User: The target is a DUF4197 domain-containing protein from Oceanospirillaceae: MRFFTLLATLILTLPAHAELTKSQVERWVASLEPVQHWIEENQDKVNKQDLMKPGKGGMSEMFSNALTELEKAGIADDFESVVKKQGYDSSEAWADDSGEITLAYLATTMEGKIPSRAAIEKQLGQVDASPLPAAQKNMMRNMLEGTLSMISEVENVPSGDKALIQPYIKKIEQQFGHAH

The starting design is a 70-residue minibinder: MKKLLDLLEKYISGPKISLNVFIIFIFAIYSYIFSGDDELDEEYEDLLDALEENPDNSIEILAEFYERLS

A model of the two together, with the target as the first chain:
Amino acid sequence: MRFFTLLATLILTLPAHAELTKSQVERWVASLEPVQHWIEENQDKVNKQDLMKPGKGGMSEMFSNALTELEKAGIADDFESVVKKQGYDSSEAWADDSGEITLAYLATTMEGKIPSRAAIEKQLGQVDASPLPAAQKNMMRNMLEGTLSMISEVENVPSGDKALIQPYIKKIEQQFGHAH
Amino acid sequence: MKKLLDLLEKYISGPKISLNVFIIFIFAIYSYIFSGDDELDEEYEDLLDALEENPDNSIEILAEFYERLS
Repeated sequence: MRFFTLLATLILTLPAHAELTKSQVERWVASLEPVQHWIEENQDKVNKQDLMKPGKGGMSEMFSNALTELEKAGIADDFESVVKKQGYDSSEAWADDSGEITLAYLATTMEGKIPSRAAIEKQLGQVDASPLPAAQKNMMRNMLEGTLSMISEVENVPSGDKALIQPYIKKIEQQFGHAH
Repeated sequence: MKKLLDLLEKYISGPKISLNVFIIFIFAIYSYIFSGDDELDEEYEDLLDALEENPDNSIEILAEFYERLS
């Protein structure tokens, strides 16, 4: 009994994380058009598909991997200038906000609808048993493992972040639909 | 985007969604953050149509789709 009480207290006190703020979300939403525009202008240096590749580490790792792709392309400093003009201290700060806000968006919009881990494990077995080429199997395995990681990340989104993101859902979705 | 979100609404409006719809949704959201391009709307609509018409081939359909993105 005492160990469970102490553990619960430590859990409640260890995450001294700032909850999402209105200004974090507003800054991030405002940053998306400049980021998308810069990516479009630099298509000759970075392949969009490399930025959008499925990975096995979940949403947070996917944004971190995108920054690594920009670094491999030799344009990471230029990208960092773009997000600094939007008020970020670094590309990593922008990526951290991107992950946190996207996870809060997903936790809110998909609440009560997240597939079971058992369903994903079953599909992993089907991929392994399939006649697909090895490269396609690896990509599908990474995507499904990324989905498992994403489920864990979504489950850890604080209720305060879900409440805070609620009024921004439509603004975020509007950024997905602007035509250039 | 708006077309994809409208299309996905019929799949996600119920109490549960399929694993394939969930996967499409999370990776589409991520992709749109970097793209902002209407081209993705048609690609994802074609994917959803193919999965609905060929439910027994979903692994091959998904693998081919995401290989084209890579």

Where do they meet?

Model: The binder's second helix lies along a largely nonpolar, methionine-rich target surface, flanked by its first and fourth helices. All structures here, and all verdicts on binding, are computed rather than measured. Each variant is compared with the baseline, the best design so far.

User: Take I to R at position 23, in helix 2, with L to V at 69. I23 rests on target M143, and L69 grazes target Q49. Is this a poorer binder?

Model: Yes, far poorer by prediction, with no reliable docking. Arginine probably brings charge into a greasy patch, though its effect isn't isolated.

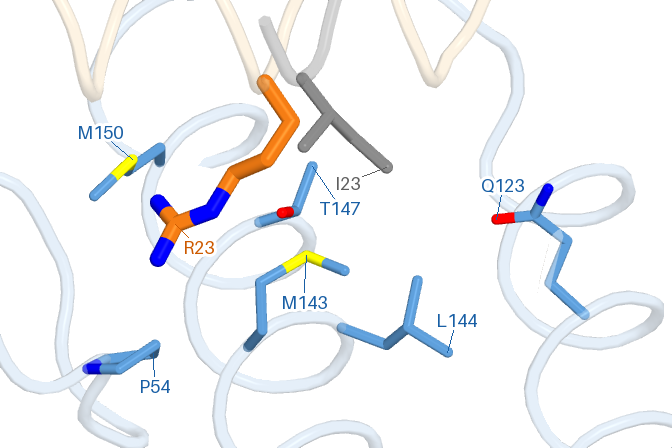
I to R at 23 near target M143, L144 and T147, with the old side chain gray, the new orange and target residues blue. Only one of the repeated predictions is pictured each time, with dashes for its possible hydrogen bonds; the discussion ignores those that don't recur across predictions.

User: Next are S to E at 13 and I to L at 33. S13 brushes target K113, while I33 contacts target W28, F63, T102 and F176 and hydrogen-bonds through its backbone to Q36. Stronger or weaker?

Model: Weaker, as modelled. E13 still only brushes K113, and L33 keeps just F63 and F176. Leucine branches farther from the backbone and may fit this pocket less well.

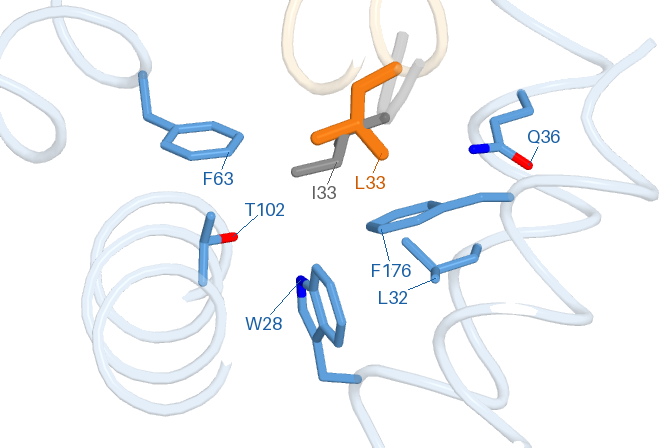
I to L at 33, with target W28, F63, T102 and F176.

User: I need at least the baseline's binding. Does I to V at 23 with A to G at 63 clear that bar? I23 meets target M143, and A63, in helix 4, meets target L132, Q136 and M140.

Model: No, it is predicted to fall far short. V23 retains M143, but G63 only skims Q136 and M140. Both changes remove nonpolar surface, and glycine may loosen the helix.

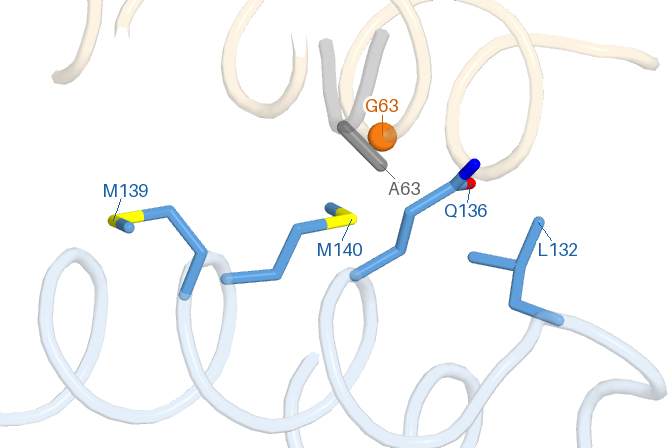
A to G at 63, with target L132, Q136 and M140.

User: Any benefit from F to Q at 22 with F to D at 34? F22 nestles among target M110, I114, P115, T147 and I151, and F34 against target F63, A66 and W94.

Model: None. The pair is a large predicted liability, leaving no convincing complex. Both pockets probably resist polar groups, which are costly to strip of water.

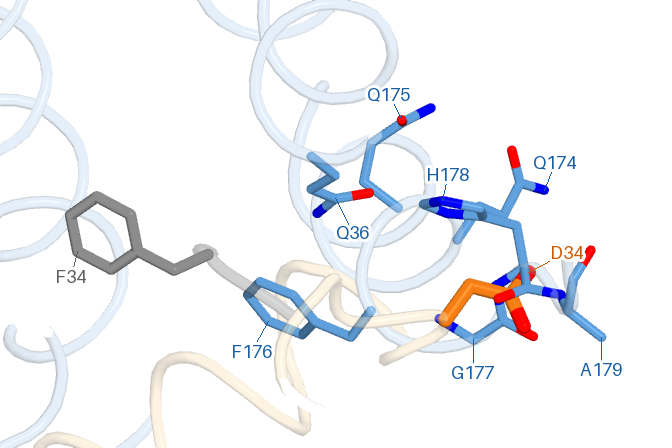
F to D at 34, laid onto the baseline's pose, with target Q36 and F176.

User: Does S to T at 18 with I to S at 23 weaken or strengthen association? Loop residue S18 grazes target P115, and I23 lies on target M143.

Model: It weakens it greatly, in the prediction. T18 makes no lasting contact. S23 keeps M143 and hydrogen-bonds to target T147, which may not repay the lost nonpolar bulk.

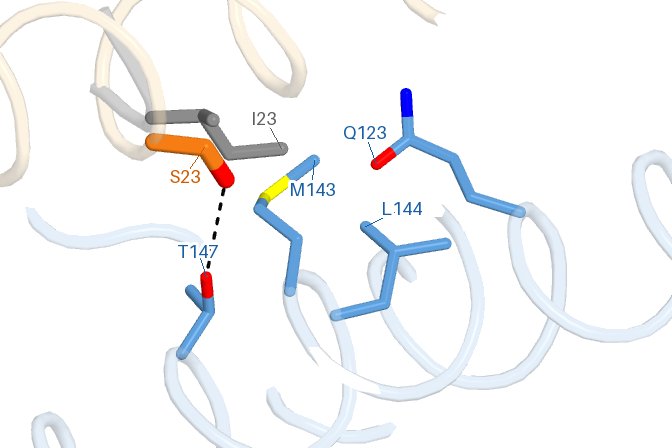
I to S at 23, with target M143 and T147.

User: Consider I to Q at 17 and I to N at 33. Loop residue I17 leans on target M110 and K113, and I33 fills the target's W28 and F63 pocket. A poorer binder?

Model: Yes, a much poorer one computationally, without a dependable pose. Amides presumably suit these greasy contacts badly, though either change could dominate.

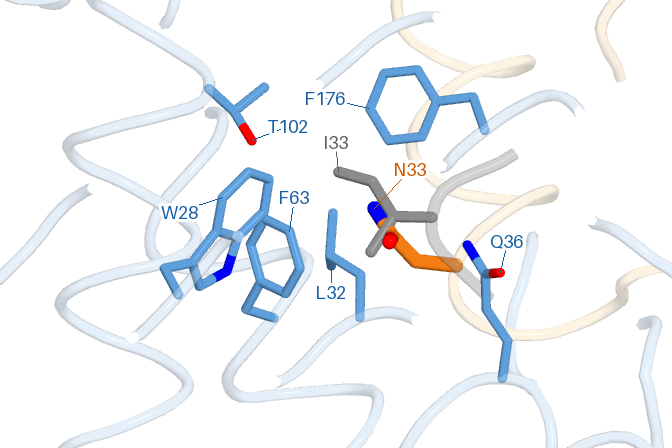
I to N at 33, with target W28, F63 and F176.

User: What about F to Y at 27 with F to A at 34? F27 touches target P54, M62 and M143, and F34 touches target F63, A66 and W94. Stronger or weaker?

Model: Predicted weaker. Y27 trades P54 for target M52, while A34 only brushes target I39 and L51. Alanine likely leaves its pocket underfilled.

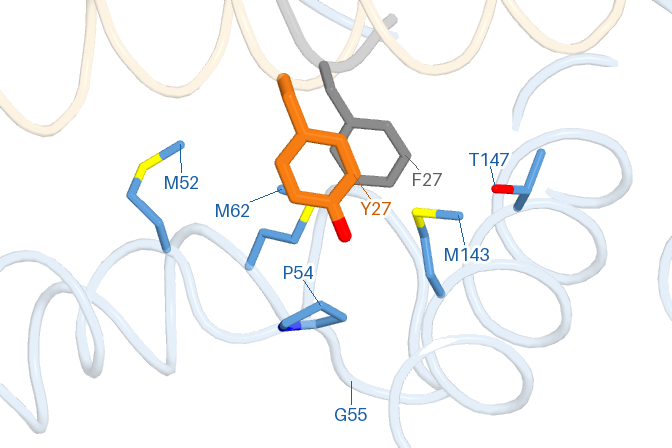
F to Y at 27, with target M52, P54, M62 and M143.

User: Does I to L at 17 with F to L at 34 meet the bar? I17 contacts target M110 and K113, and F34 sits by target F63, A66 and W94.

Model: Yes, it is expected to roughly match the baseline, which stays unchanged. L17 keeps both partners and adds a backbone hydrogen bond to K113. L34 contacts target I39, L51 and F63, suggesting that nonpolar bulk matters more here than aromaticity.

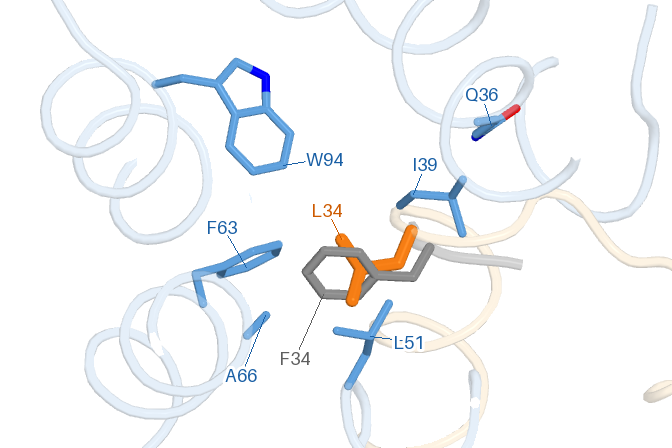
F to L at 34, with target I39, L51, F63 and W94.

User: Any benefit from I to R at 29 with Y to Q at 32? I29 touches target Y105 and F176. Y32 also touches F176, and its backbone hydrogen-bonds to target Q36.

Model: None. Predicted binding drops sharply, and no trustworthy pose emerges. The target's aromatic rings probably prefer nonpolar neighbors.

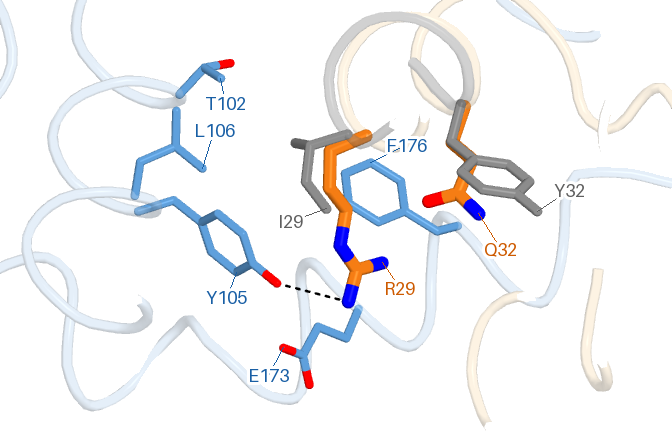
I to R at 29 and Y to Q at 32, with target Y105 and F176.

User: Does L to F at 8 with I to P at 26 weaken or strengthen association? L8, in helix 1, has no persistent target contact, and I26, in helix 2, meets target L106 and M150.

Model: It strengthens the modelled association, and both changes enter the baseline. F8 still lacks a steady contact, and P26 keeps both partners. Binder L19, I23 and F27 gain target A119, L144 and M52 respectively, while F27 and Y30 lose some contacts. Proline may bend the helix into a better fit, but the contacts don't settle which change helps.

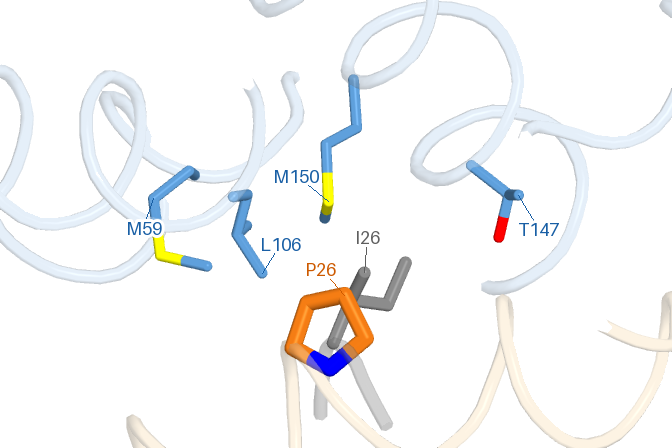
I to P at 26, with target L106 and M150.

User: Now G to W at 14 and F to Y at 22. The backbone of loop residue G14 hydrogen-bonds to target K113, and F22 occupies the target's M110 and I151 pocket. A poorer binder?

Model: Yes, predicted to be far poorer, with no credible docking. Tryptophan may strain the loop, or tyrosine's hydroxyl may be unwelcome in the pocket.

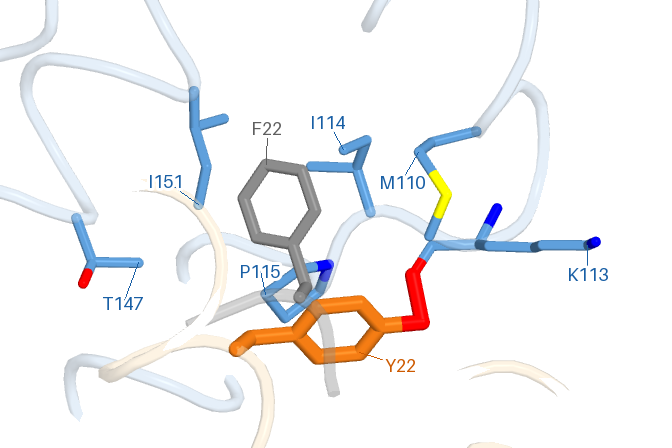
F to Y at 22, with target M110, I114, T147 and I151.

User: Take I to E at 17 with A to H at 63. I17 rests on target M110 and K113, with a backbone bond to the latter, and A63 sits against target L132, Q136 and M140. Stronger or weaker?

Model: Much weaker by computation, and the pose is uncertain. Glutamate likely suits M110 poorly, and histidine may crowd alanine's space.

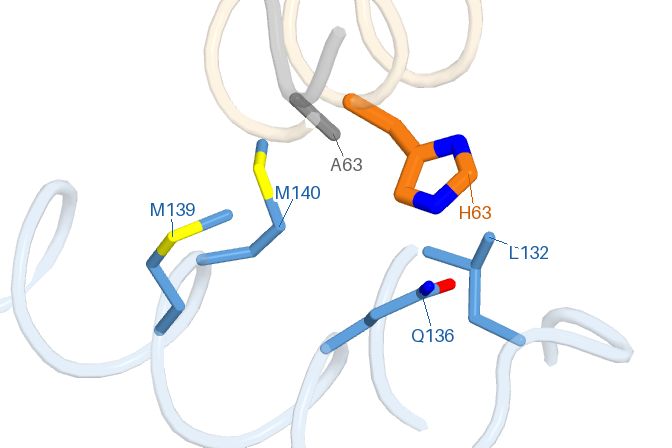
A to H at 63, with target L132, Q136 and M140.

User: Does F to P at 25 with E to D at 64 clear the bar? F25 covers target Y105, L106 and M110, while E64 has no regular partner.

Model: No, the prediction falls well below it, with no settled complex. Proline here removes a broad ring and may distort helix 2, whereas at 26 it preserves the residue's contacts.

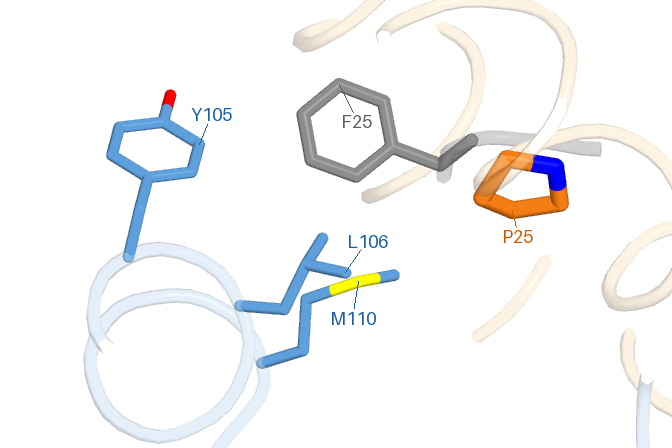
F to P at 25, with target Y105, L106 and M110.

User: Any benefit from S to K at 13 with E to Q at 60? S13 grazes target K113, and E60 grazes target L132.

Model: Yes, a predicted benefit, and both join the baseline. K13 forms a salt bridge with target E173, while Q60 still only grazes L132. Charge pairing is a plausible cause, consistent with the poorer E13 variant, though neither lysine nor glutamate appears alone.

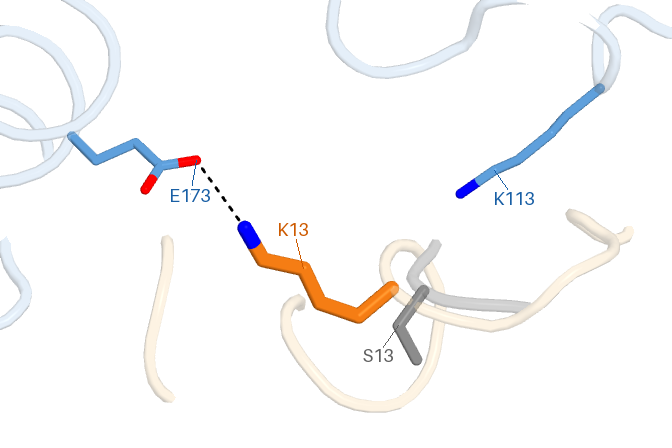
S to K at 13, with target K113 and E173.

User: Does I to L at 23 with F to L at 25 weaken or strengthen association? I23 now contacts target I120, M143 and L144, and F25 contacts target Y105, L106 and M110.

Model: It is computed to weaken it. L23 meets target L144 and T147, L25 scarcely reaches M110, and the K13 salt bridge disappears. Isoleucine's shape and phenylalanine's reach may both matter.

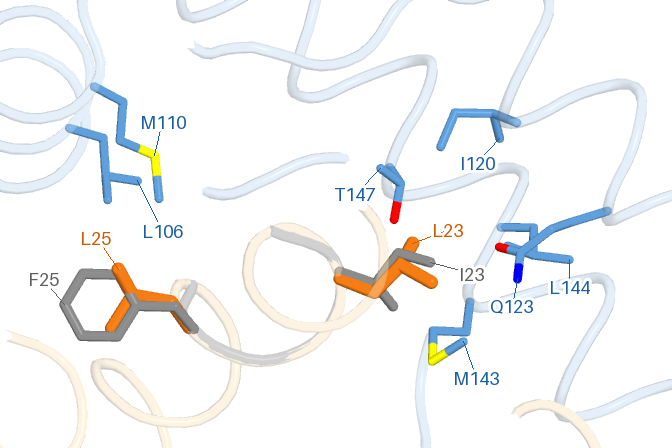
I to L at 23 and F to L at 25, with target L106, M110, M143 and L144.

User: Consider Y to F at 30 with S to T at 35. Y30 hydrogen-bonds to the backbone of target L51 and touches M62, F63 and A66. S35 brushes target I39, Q43 and M52. A poorer binder?

Model: Yes, poorer as modelled. F30 contacts target M52, M59, M62 and F63, and T35 rests on M52. Losing the hydroxyl's bond may be the cost, although the K13 salt bridge also goes.

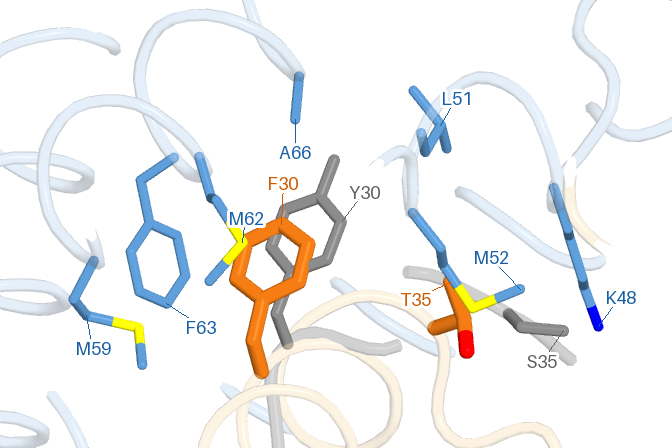
Y to F at 30 and S to T at 35, with target L51, M52, M62 and F63.

User: Which design comes out best?

Model: The one carrying F8, K13, P26 and Q60, predicted to bind far better than the start: MKKLLDLFEKYIKGPKISLNVFIIFPFAIYSYIFSGDDELDEEYEDLLDALEENPDNSIQILAEFYERLS

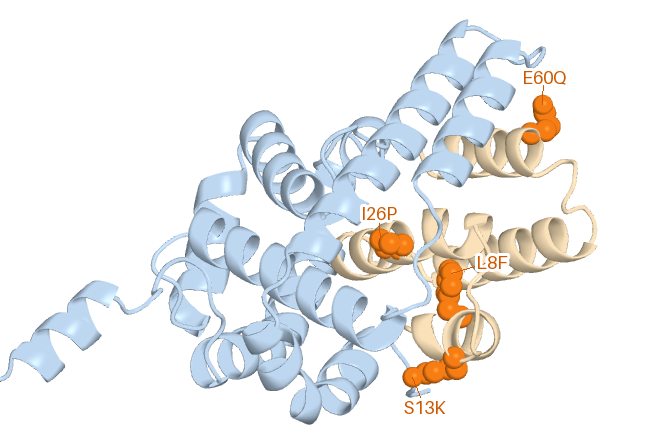
The final complex, target pale blue and binder pale orange, with side chains that differ from the start as orange spheres.

User: What does this target want from a binder?

Model: The predictions favor a nonpolar face on binder helix 2: phenylalanine at 22 and 25 around target M110, isoleucine at 23 by target M143, and isoleucine at 29 and 33 toward target Y105 and F63. Proline fits at 26, and tyrosine at 30 supplies a hydrogen bond. Position 34 takes phenylalanine or leucine, and 17 isoleucine or leucine. On the flanks, they favor alanine at 63 and lysine at 13, opposite target E173.

They disfavor polar or charged replacements at the nonpolar positions, trimming 23, 25 or 34 too far, and glycine or histidine at 63. Because every variant pairs two changes, each single-position preference remains an inference.